The starting design was a nanobody that sat against the Gcv operon activator of Gammaproteobacteria, using its CDR loops and part of its framework. Every structure and binding effect described here was predicted by computer, and none was measured.

Target sequence, possibly one domain of the protein: MLKHWPPLNALRGFEAAARLGSFHQAASELHLTQSAISQQIRSLEAYLEQPLFFRSGRSVSLTDAGQDLYSTAQVMLQQLAVGIRRLDQYRKPNQLIVNTTPAFARHWAAAQPGGL

Starting nanobody: QVQLVESGGGLVQPGGSLRLSCAASGFSISNSYMAWFRQAPGKEREGVSWLRSSGDRTTYVDSVKDRFTISRHNANNTVYLQMNMLKPEDTAIYYCAAVVRPSSGTPGTFETYWGQGTQVTVSS

The predicted pose of the binder on its target:
């Protein structure tokens, strides 16, 4: 167990920048400023005490440590996204779709197994 | 003034060898994260080999593992890439890169420097 955790929101910024090869494009995708992405990356690099990127103009390339972290961040964020999406089944109780009789019957049956 | 100058590129037959050099000035490579990258025609630049600033740890992309060796010689402030068993797919412009902590920077502040590149062509 880590004694101190890195800033977890910075992992979203890092993953997007690594995937897109650009701080500018990561900022656009996440609806943040480019300086906010840069600050998130600097906070991660400060925590790790090593660089994650080689910077070249407007583009970025991963270091080997950056590549390793990128693989981990992608798995972590994907698992979180799957888990969050699965919670949508609990939003389909009778309150949201009770007035659409045929669709209600199918949605209610699909939402009952293990959902409560 | 930080500068990286690559040399040693050229034309070589498949199976041949080349040794690339990256002479650094304006900083010490012993305290820097050094790497070689390459860019083939029509492709994006990719990392080839990395050398950590401490502990002499080296890392390679799978396609060059066991054929390429990165090393440093601190006395002449130079990083090398020994390339053996060269293949046509190794044809690219090879770039030396360094990530350094500025002497006046805050924690987590790093700067990246690139060389101009040296062409390696592998063809019969």
């Amino acid at each position: 167990m880590l004694k101190h955790w890195p800033p977890l929101n910075a992992l979203r910024g890092f993953e997007a920048a690594a995937r897109l090869g650009s701080f500018h494009q990561a900022a656009s995708e996440l609806h943040l400023t480019q300086s906010a992405i840069s600050q998130q990356i600097r906070s991660l690099e400060a925590y790790l005490e090593q660089p994650l990127f080689f910077r070249s103009g407007r583009s970025v390339s991963l270091t080997d440590a950056g590549q390793d972290l990128y693989s981990t961040a992608q798995v972590m964020l994907q698992q979180l996204a799957v888990g969050i999406r699965r919670l949508d089944q609990y939003r389909k109780p009778n309150q949201l779709i009770v007035n659409t009789t045929p669709a209600f019957a199918r949605h209610w049956a699909a939402a009952q197994p293990g959902g409560l | 003034q930080v500068q990286l100058v690559e040399s040693g590129g050229g034309l070589v037959q498949p199976g041949g060898s080349l040794r690339l050099s990256c002479a650094a000035s304006g900083f010490s490579i012993s305290n820097s994260y050094m790497a070689w990258f390459r860019q083939a025609p029509g492709k994006e630049r990719e990392g080839v080999s990395w050398l950590r600033s401490s502990g002499d740890r080296t890392t390679y992309v799978d396609s060059v593992k066991d054929r390429f060796t990165i090393s440093r010689h601190n006395a002449n402030n130079t990083v090398y890439l020994q390339m053996n068993m060269l293949k046509p797919e190794d044809t690219a412009i090879y770039y030396c890169a360094a990530v350094v902590r500025p002497s006046s920077g805050t924690p987590g502040t790093f700067e990246t420097y690139w060389g101009q590149g040296t062409q390696v062509t592998v063809s019969s």

Residues are numbered sequentially along each chain, without an antibody numbering scheme. The target's F54, on a strand, lay at the centre of the site, surrounded by the binder's Y33 and A35 (CDR1), W50 (CDR2), A97, V99 and T112 (CDR3), and F37 and W114 (framework). On one side, binder T112 and W114 hydrogen-bonded to the backbone of target R55. On another, binder Y33 and T59 hydrogen-bonded to target D64, while binder F110 rested against target E45, Q50 and P51.

Each trial made swaps in the binder and was compared with the best design so far, called the reference.

Trial 1 combined A97I and F110I, both in CDR3, and was expected to hurt binding badly. The variant could not be placed reliably, so its contacts were unknown. Isoleucine may have crowded target F54 where the small A97 had fitted, or been a poor substitute for the flat ring of F110 against target Q50 and P51.

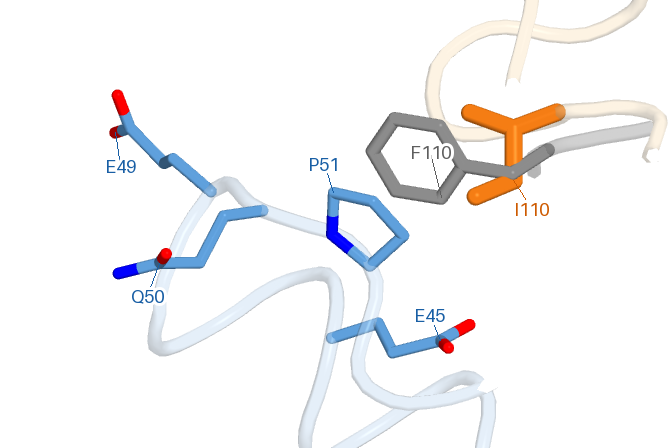
F110I near target E45, Q50 and P51, overlaid on the earlier pose, with the old side chain gray, the new one orange and target residues blue. The close-ups each come from a single predicted structure, whose polar contacts are dashed; only those that persist from model to model count as bonds in the text.

Trial 2 tried F110H with T112M, and these were expected to hurt greatly. No dependable pose emerged. Histidine kept a ring at 110 but made it smaller and more polar, perhaps a poor match for target P51. Methionine put a long, flexible chain where the compact T112 had met target F54 and R55.

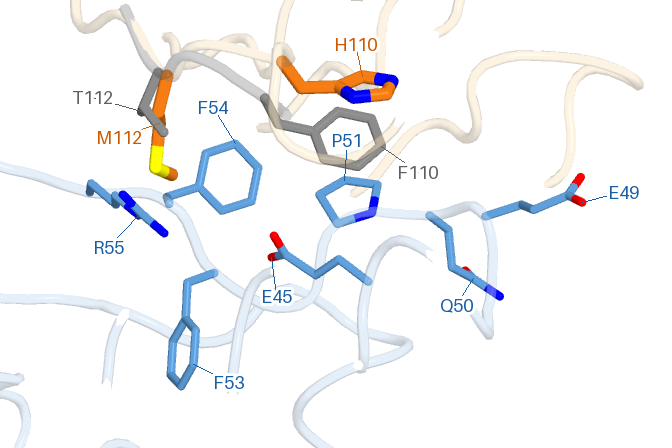
F110H and T112M near target Q50, P51, F54 and R55, overlaid on the earlier pose.

In trial 3, A35T and F110R were expected to do serious harm. Arginine might seem a natural partner for target E45, but the model found no convincing arrangement in which to check. It gave up the aromatic ring at 110, while threonine added bulk and polarity in CDR1 beside target F54. Either could have been costly.

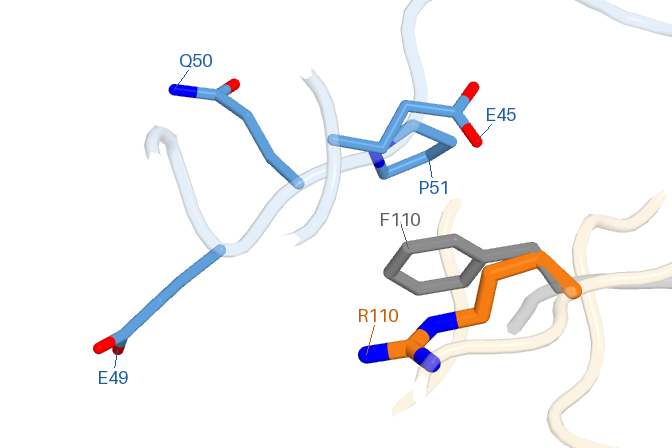
F110R near target E45, Q50 and P51, overlaid on the earlier pose.

Trial 4 paired V99I with T112D and was expected to hurt. I99 still touched target P51 and F54, and D112 kept threonine's contacts, including the hydrogen bond to the target R55 backbone. Elsewhere, binder R52 gained a salt bridge with target D64, and binder F110 lost touch with target E45. These changes did not clearly explain the result, though a charge beside the F54 ring may have been unfavorable.

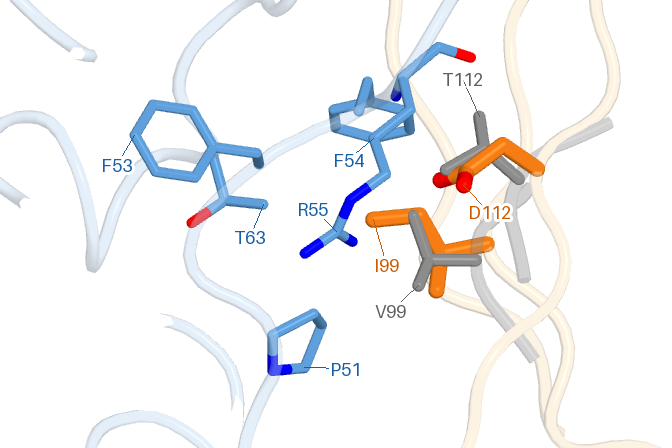
V99I and T112D with target P51, F54 and R55.

A35L and G108S made up trial 5 and were expected to hurt severely. The complex had no trustworthy pose. Leucine needs much more room than A35 had taken beside target F54. G108, in CDR3, had only grazed target R42, E45 and A46, but glycine permits backbone shapes that serine resists, so the loop may also have suffered.

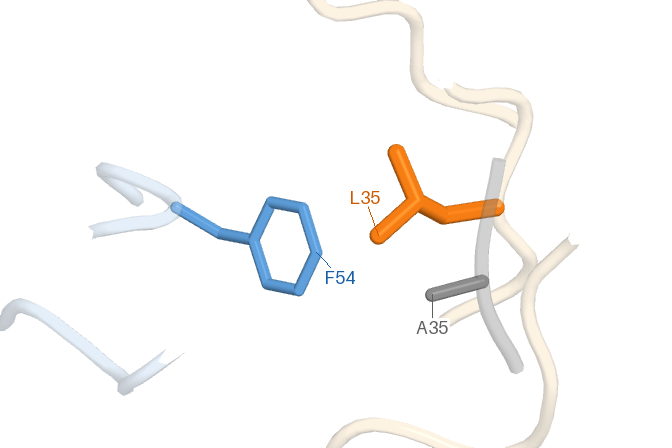
A35L beside target F54.

Trial 6 brought A35I and A97F, with a large expected harm to binding. Both alanines had touched target F54, and with both enlarged the binder's position became uncertain. A plausible reading is that their small size left a hollow for the target's ring, which bigger hydrophobic groups would fill.

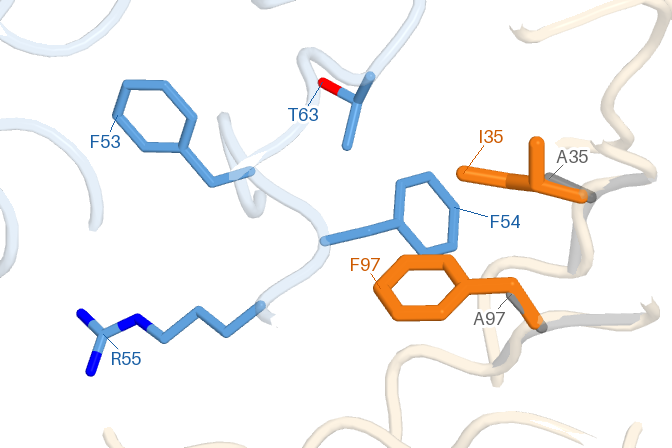
A35I and A97F near target F54, R55 and T63, overlaid on the earlier pose.

Trial 7 introduced T109I and F110W in CDR3, and the pair was expected to help. Like the threonine before it, I109 only brushed target R42. W110 lay against target E45, Q50 and P51, as phenylalanine had, and its broader ring may have covered them better. The salt bridge from binder R52 to target D64 appeared too, although trial 4 had shown that it did not guarantee a gain. Neither swap could be credited alone, and both entered the reference.

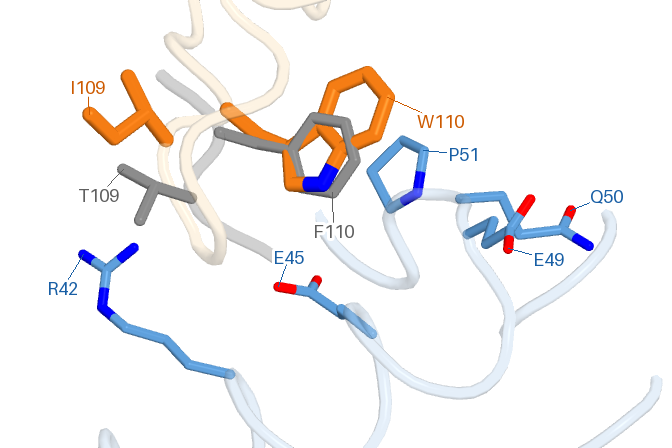
T109I and F110W with target R42, E45, Q50 and P51.

For trial 8 the swaps were G108Q and T112P, which were expected to hurt heavily. No reliable complex was obtained. Both could have reshaped CDR3: glutamine removed a flexible glycine near target R42, and proline restricted the backbone and removed its amide hydrogen where T112 had bonded to target R55.

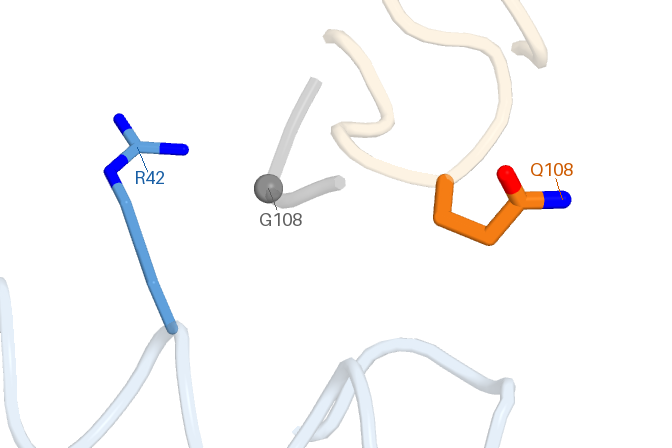
G108Q near target R42, overlaid on the earlier pose.

Trial 9 made W110F and T112D, and was expected to hurt by a wide margin. The smaller ring at 110 kept target Q50 and P51 but lost E45. D112 still touched target R55 but lost both the backbone hydrogen bond and the contact with target F54. Binder Y33 regained a hydrogen bond to target D64, which apparently could not make up for the looser CDR3.

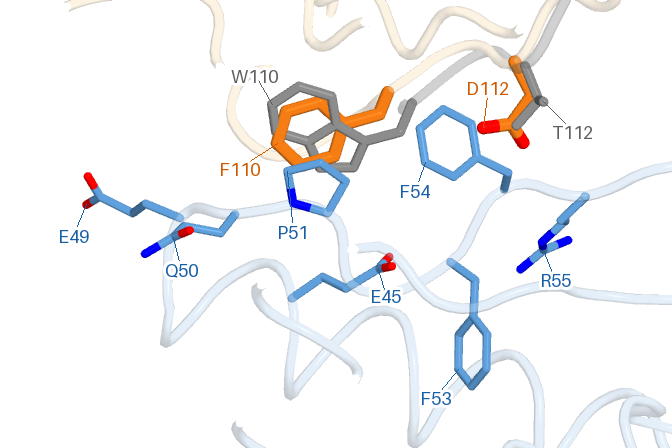
W110F and T112D with target E45, Q50, P51, F54 and R55.

With T59D and T112A, trial 10 was expected to hurt considerably. The model could not settle on a pose. In CDR2, T59 had hydrogen-bonded to target D64, and an aspartate there would probably repel that like charge. Alanine at 112 offered less surface to target F54 and R55, and no hydroxyl.

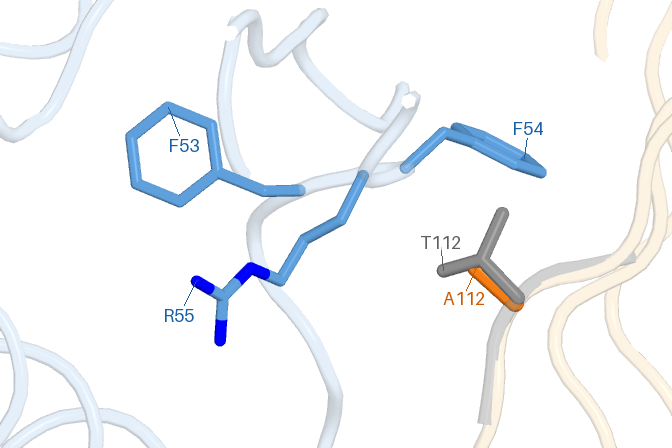
T112A near target F53, F54 and R55, overlaid on the earlier pose.

Trial 11 tested T59K and V99Y, and the expected harm was large. The binder adopted a different pose. Despite its complementary charge, K59 lost the link to target D64 and found no stable partner. Y99 reached target T63 as well as P51 and F54, but its bulk may have forced the shift. An added contact means little if the rest of the interface must move.

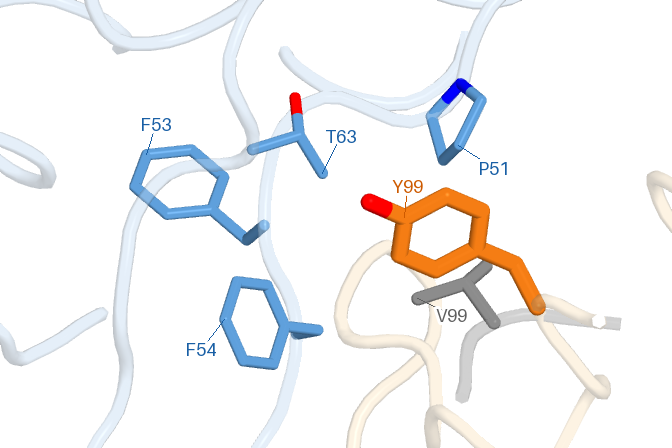
V99Y with target P51, F54 and T63.

V99L and T112I, in trial 12, were expected to hurt a great deal. Though chemically modest, they left the binder without a credible placement. Leucine branches farther from the backbone than valine, which may not have suited the space by target P51 and F54. Isoleucine kept threonine's branching but replaced its hydroxyl with hydrocarbon beside target R55.

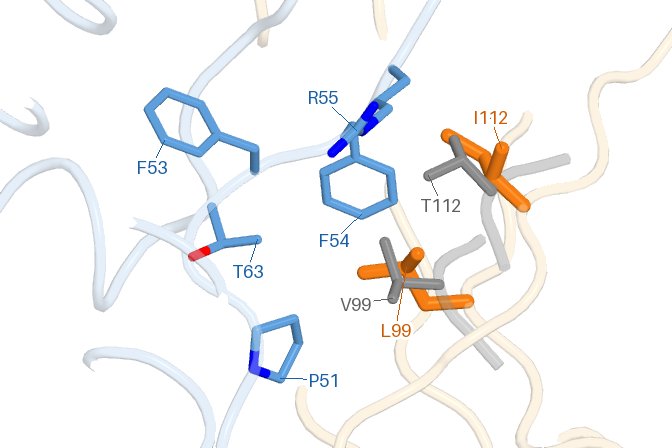
V99L and T112I with target P51, F54 and R55.

Trial 13 joined Y33F to V99I and was expected to help. In the reference, Y33 touched only target P51, and phenylalanine kept that contact while shedding the hydroxyl. I99 held target P51 and F54, perhaps more snugly with its extra carbon. Binder T59 lost its hydrogen bond to target D64, so the contacts alone did not explain the gain. Both swaps were carried forward. V99I had also been in trial 4, which suggests that T112D was the liability there.

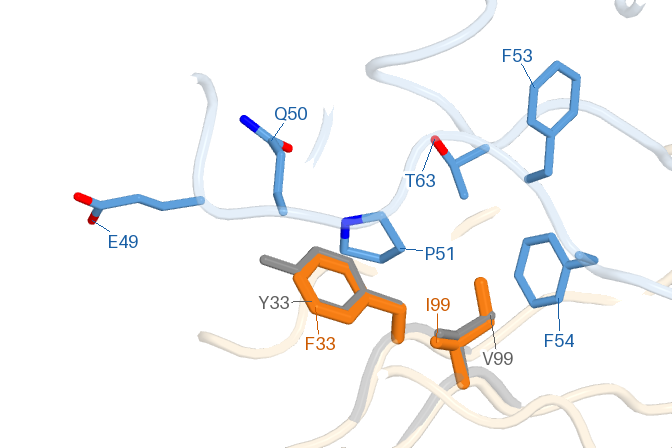
Y33F and V99I with target Q50, P51 and F54.

Trial 14 combined F33Y with S54N in CDR2, and they were expected to hurt. Binder position 54 had no lasting target contact with either side chain. Y33 added contacts with target F54 and T63 and hydrogen bonds to D64, which binder T59 also bonded again. However, binder W50 lost target Q67, and binder R52 no longer lay against D64. Tyrosine may have competed with a better CDR2 arrangement, although S54N could have contributed.

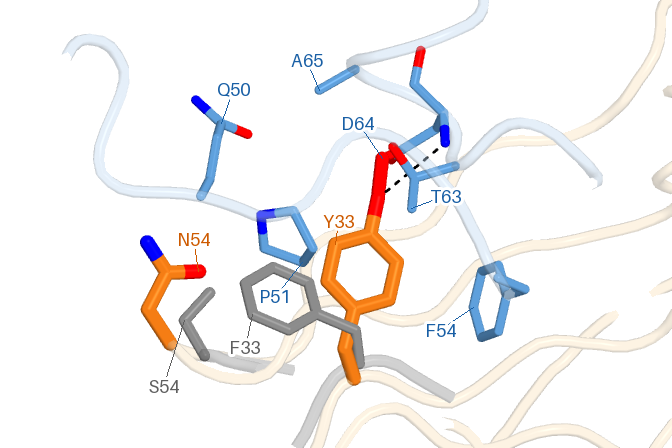
F33Y and S54N with target P51, F54, T63 and D64.

In trial 15, F33Y came with A97E, and the pair was expected to hurt sharply. No pose could be trusted. Tyrosine at 33 had been compatible with a defined complex before, so glutamate was the likelier cause: it put a larger, charged group against target F54, where shedding water would be costly.

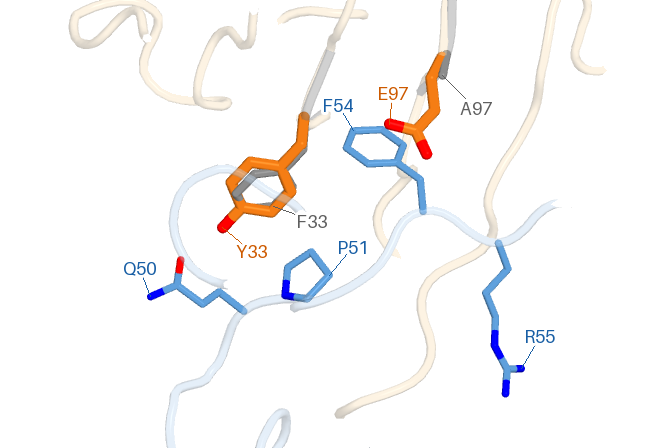
F33Y and A97E near target P51, F54 and R55, overlaid on the earlier pose.

Trial 16 used W110F and T112I, which were expected to do major harm. The binder's placement was again unresolved. Phenylalanine reduced the ring facing target Q50 and P51, but the starting design had managed with it. Suspicion fell more on isoleucine beside target F54 and R55, a swap shared with trial 12.

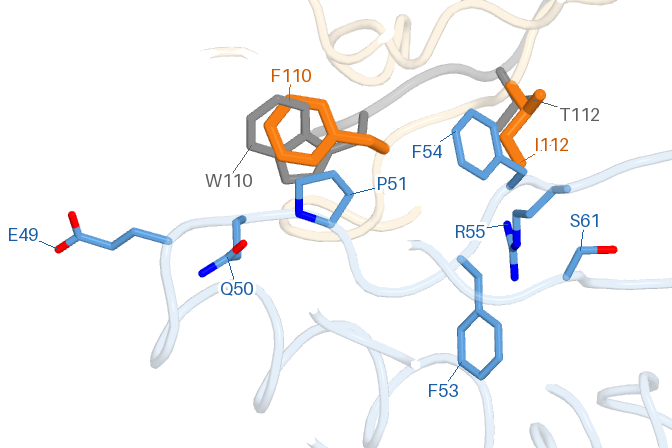
W110F and T112I near target Q50, P51, F54 and R55, overlaid on the earlier pose.

Trial 17 changed CDR2 with W50L and R52Y, and was expected to hurt markedly. L50 kept target F54, T63 and D64 but lost Q67 and tryptophan's hydrogen bond to the L62 backbone. Y52 touched target D64 without arginine's salt bridge or its hydrogen bond to target Q50. Binder T59 regained its bond to D64, while binder W114 lost target F54. Hydrophobic contact apparently could not replace the lost polar links.

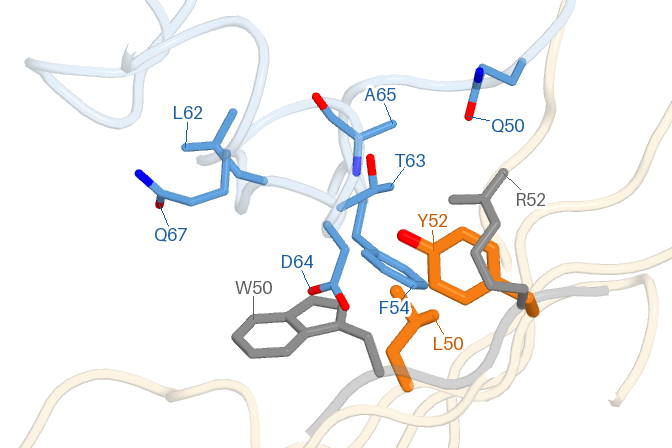
W50L and R52Y with target Q50, F54, L62, D64 and Q67.

R52S and T59I, in trial 18, were expected to hurt substantially. Serine, presumably too short, lost all of arginine's links to target Q50 and D64, while position 59 skimmed D64 both before and after. Binder F33 gained target Q50, but binder W50 lost Q67, and the framework's R45 lost a hydrogen bond to target S56. Removing R52 seemed the likelier cause.

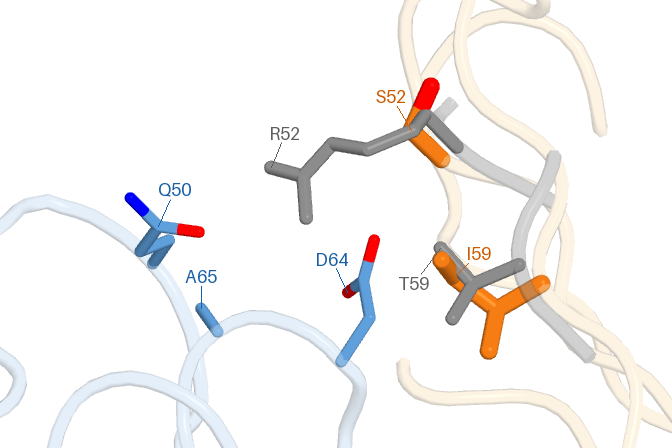
R52S and T59I with target Q50, D64 and A65.

The best design overall came from trial 13 and carried Y33F, V99I, T109I and F110W. It was predicted to bind far better than the start, with moderate confidence in the modelled interface.

Final nanobody: QVQLVESGGGLVQPGGSLRLSCAASGFSISNSFMAWFRQAPGKEREGVSWLRSSGDRTTYVDSVKDRFTISRHNANNTVYLQMNMLKPEDTAIYYCAAIVRPSSGTPGIWETYWGQGTQVTVSS

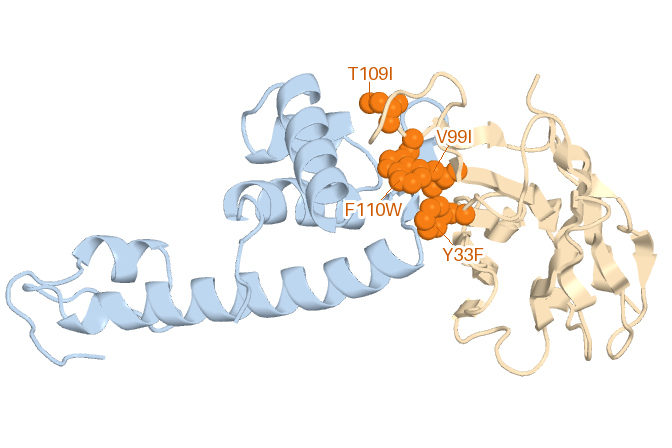
The whole final complex, with the target pale blue, the binder pale orange and the side chains that differ from the start as orange spheres.

The predictions favored a binder that enclosed target F54, with small alanines at 35 and 97 and aromatic walls from F37, W50 and W114. Along target Q50 and P51 they favored closely fitting hydrophobic groups: phenylalanine at 33, isoleucine at 99 and tryptophan at 110. Around these, they favored keeping binder T112 and W114 bonded to the target R55 backbone, W50 bonded to the target L62 backbone, and the long, positive R52 reaching target D64 and Q50. Binder I109 lay at the edge, with no clear role.

They disfavored bulk or charge at binder positions 35 and 97, leucine or tyrosine at 99, smaller or non-aromatic side chains at 110, and every replacement tried for W50, R52, T59, G108 and T112. Because all swaps came in pairs, these preferences are inferences about the individual positions.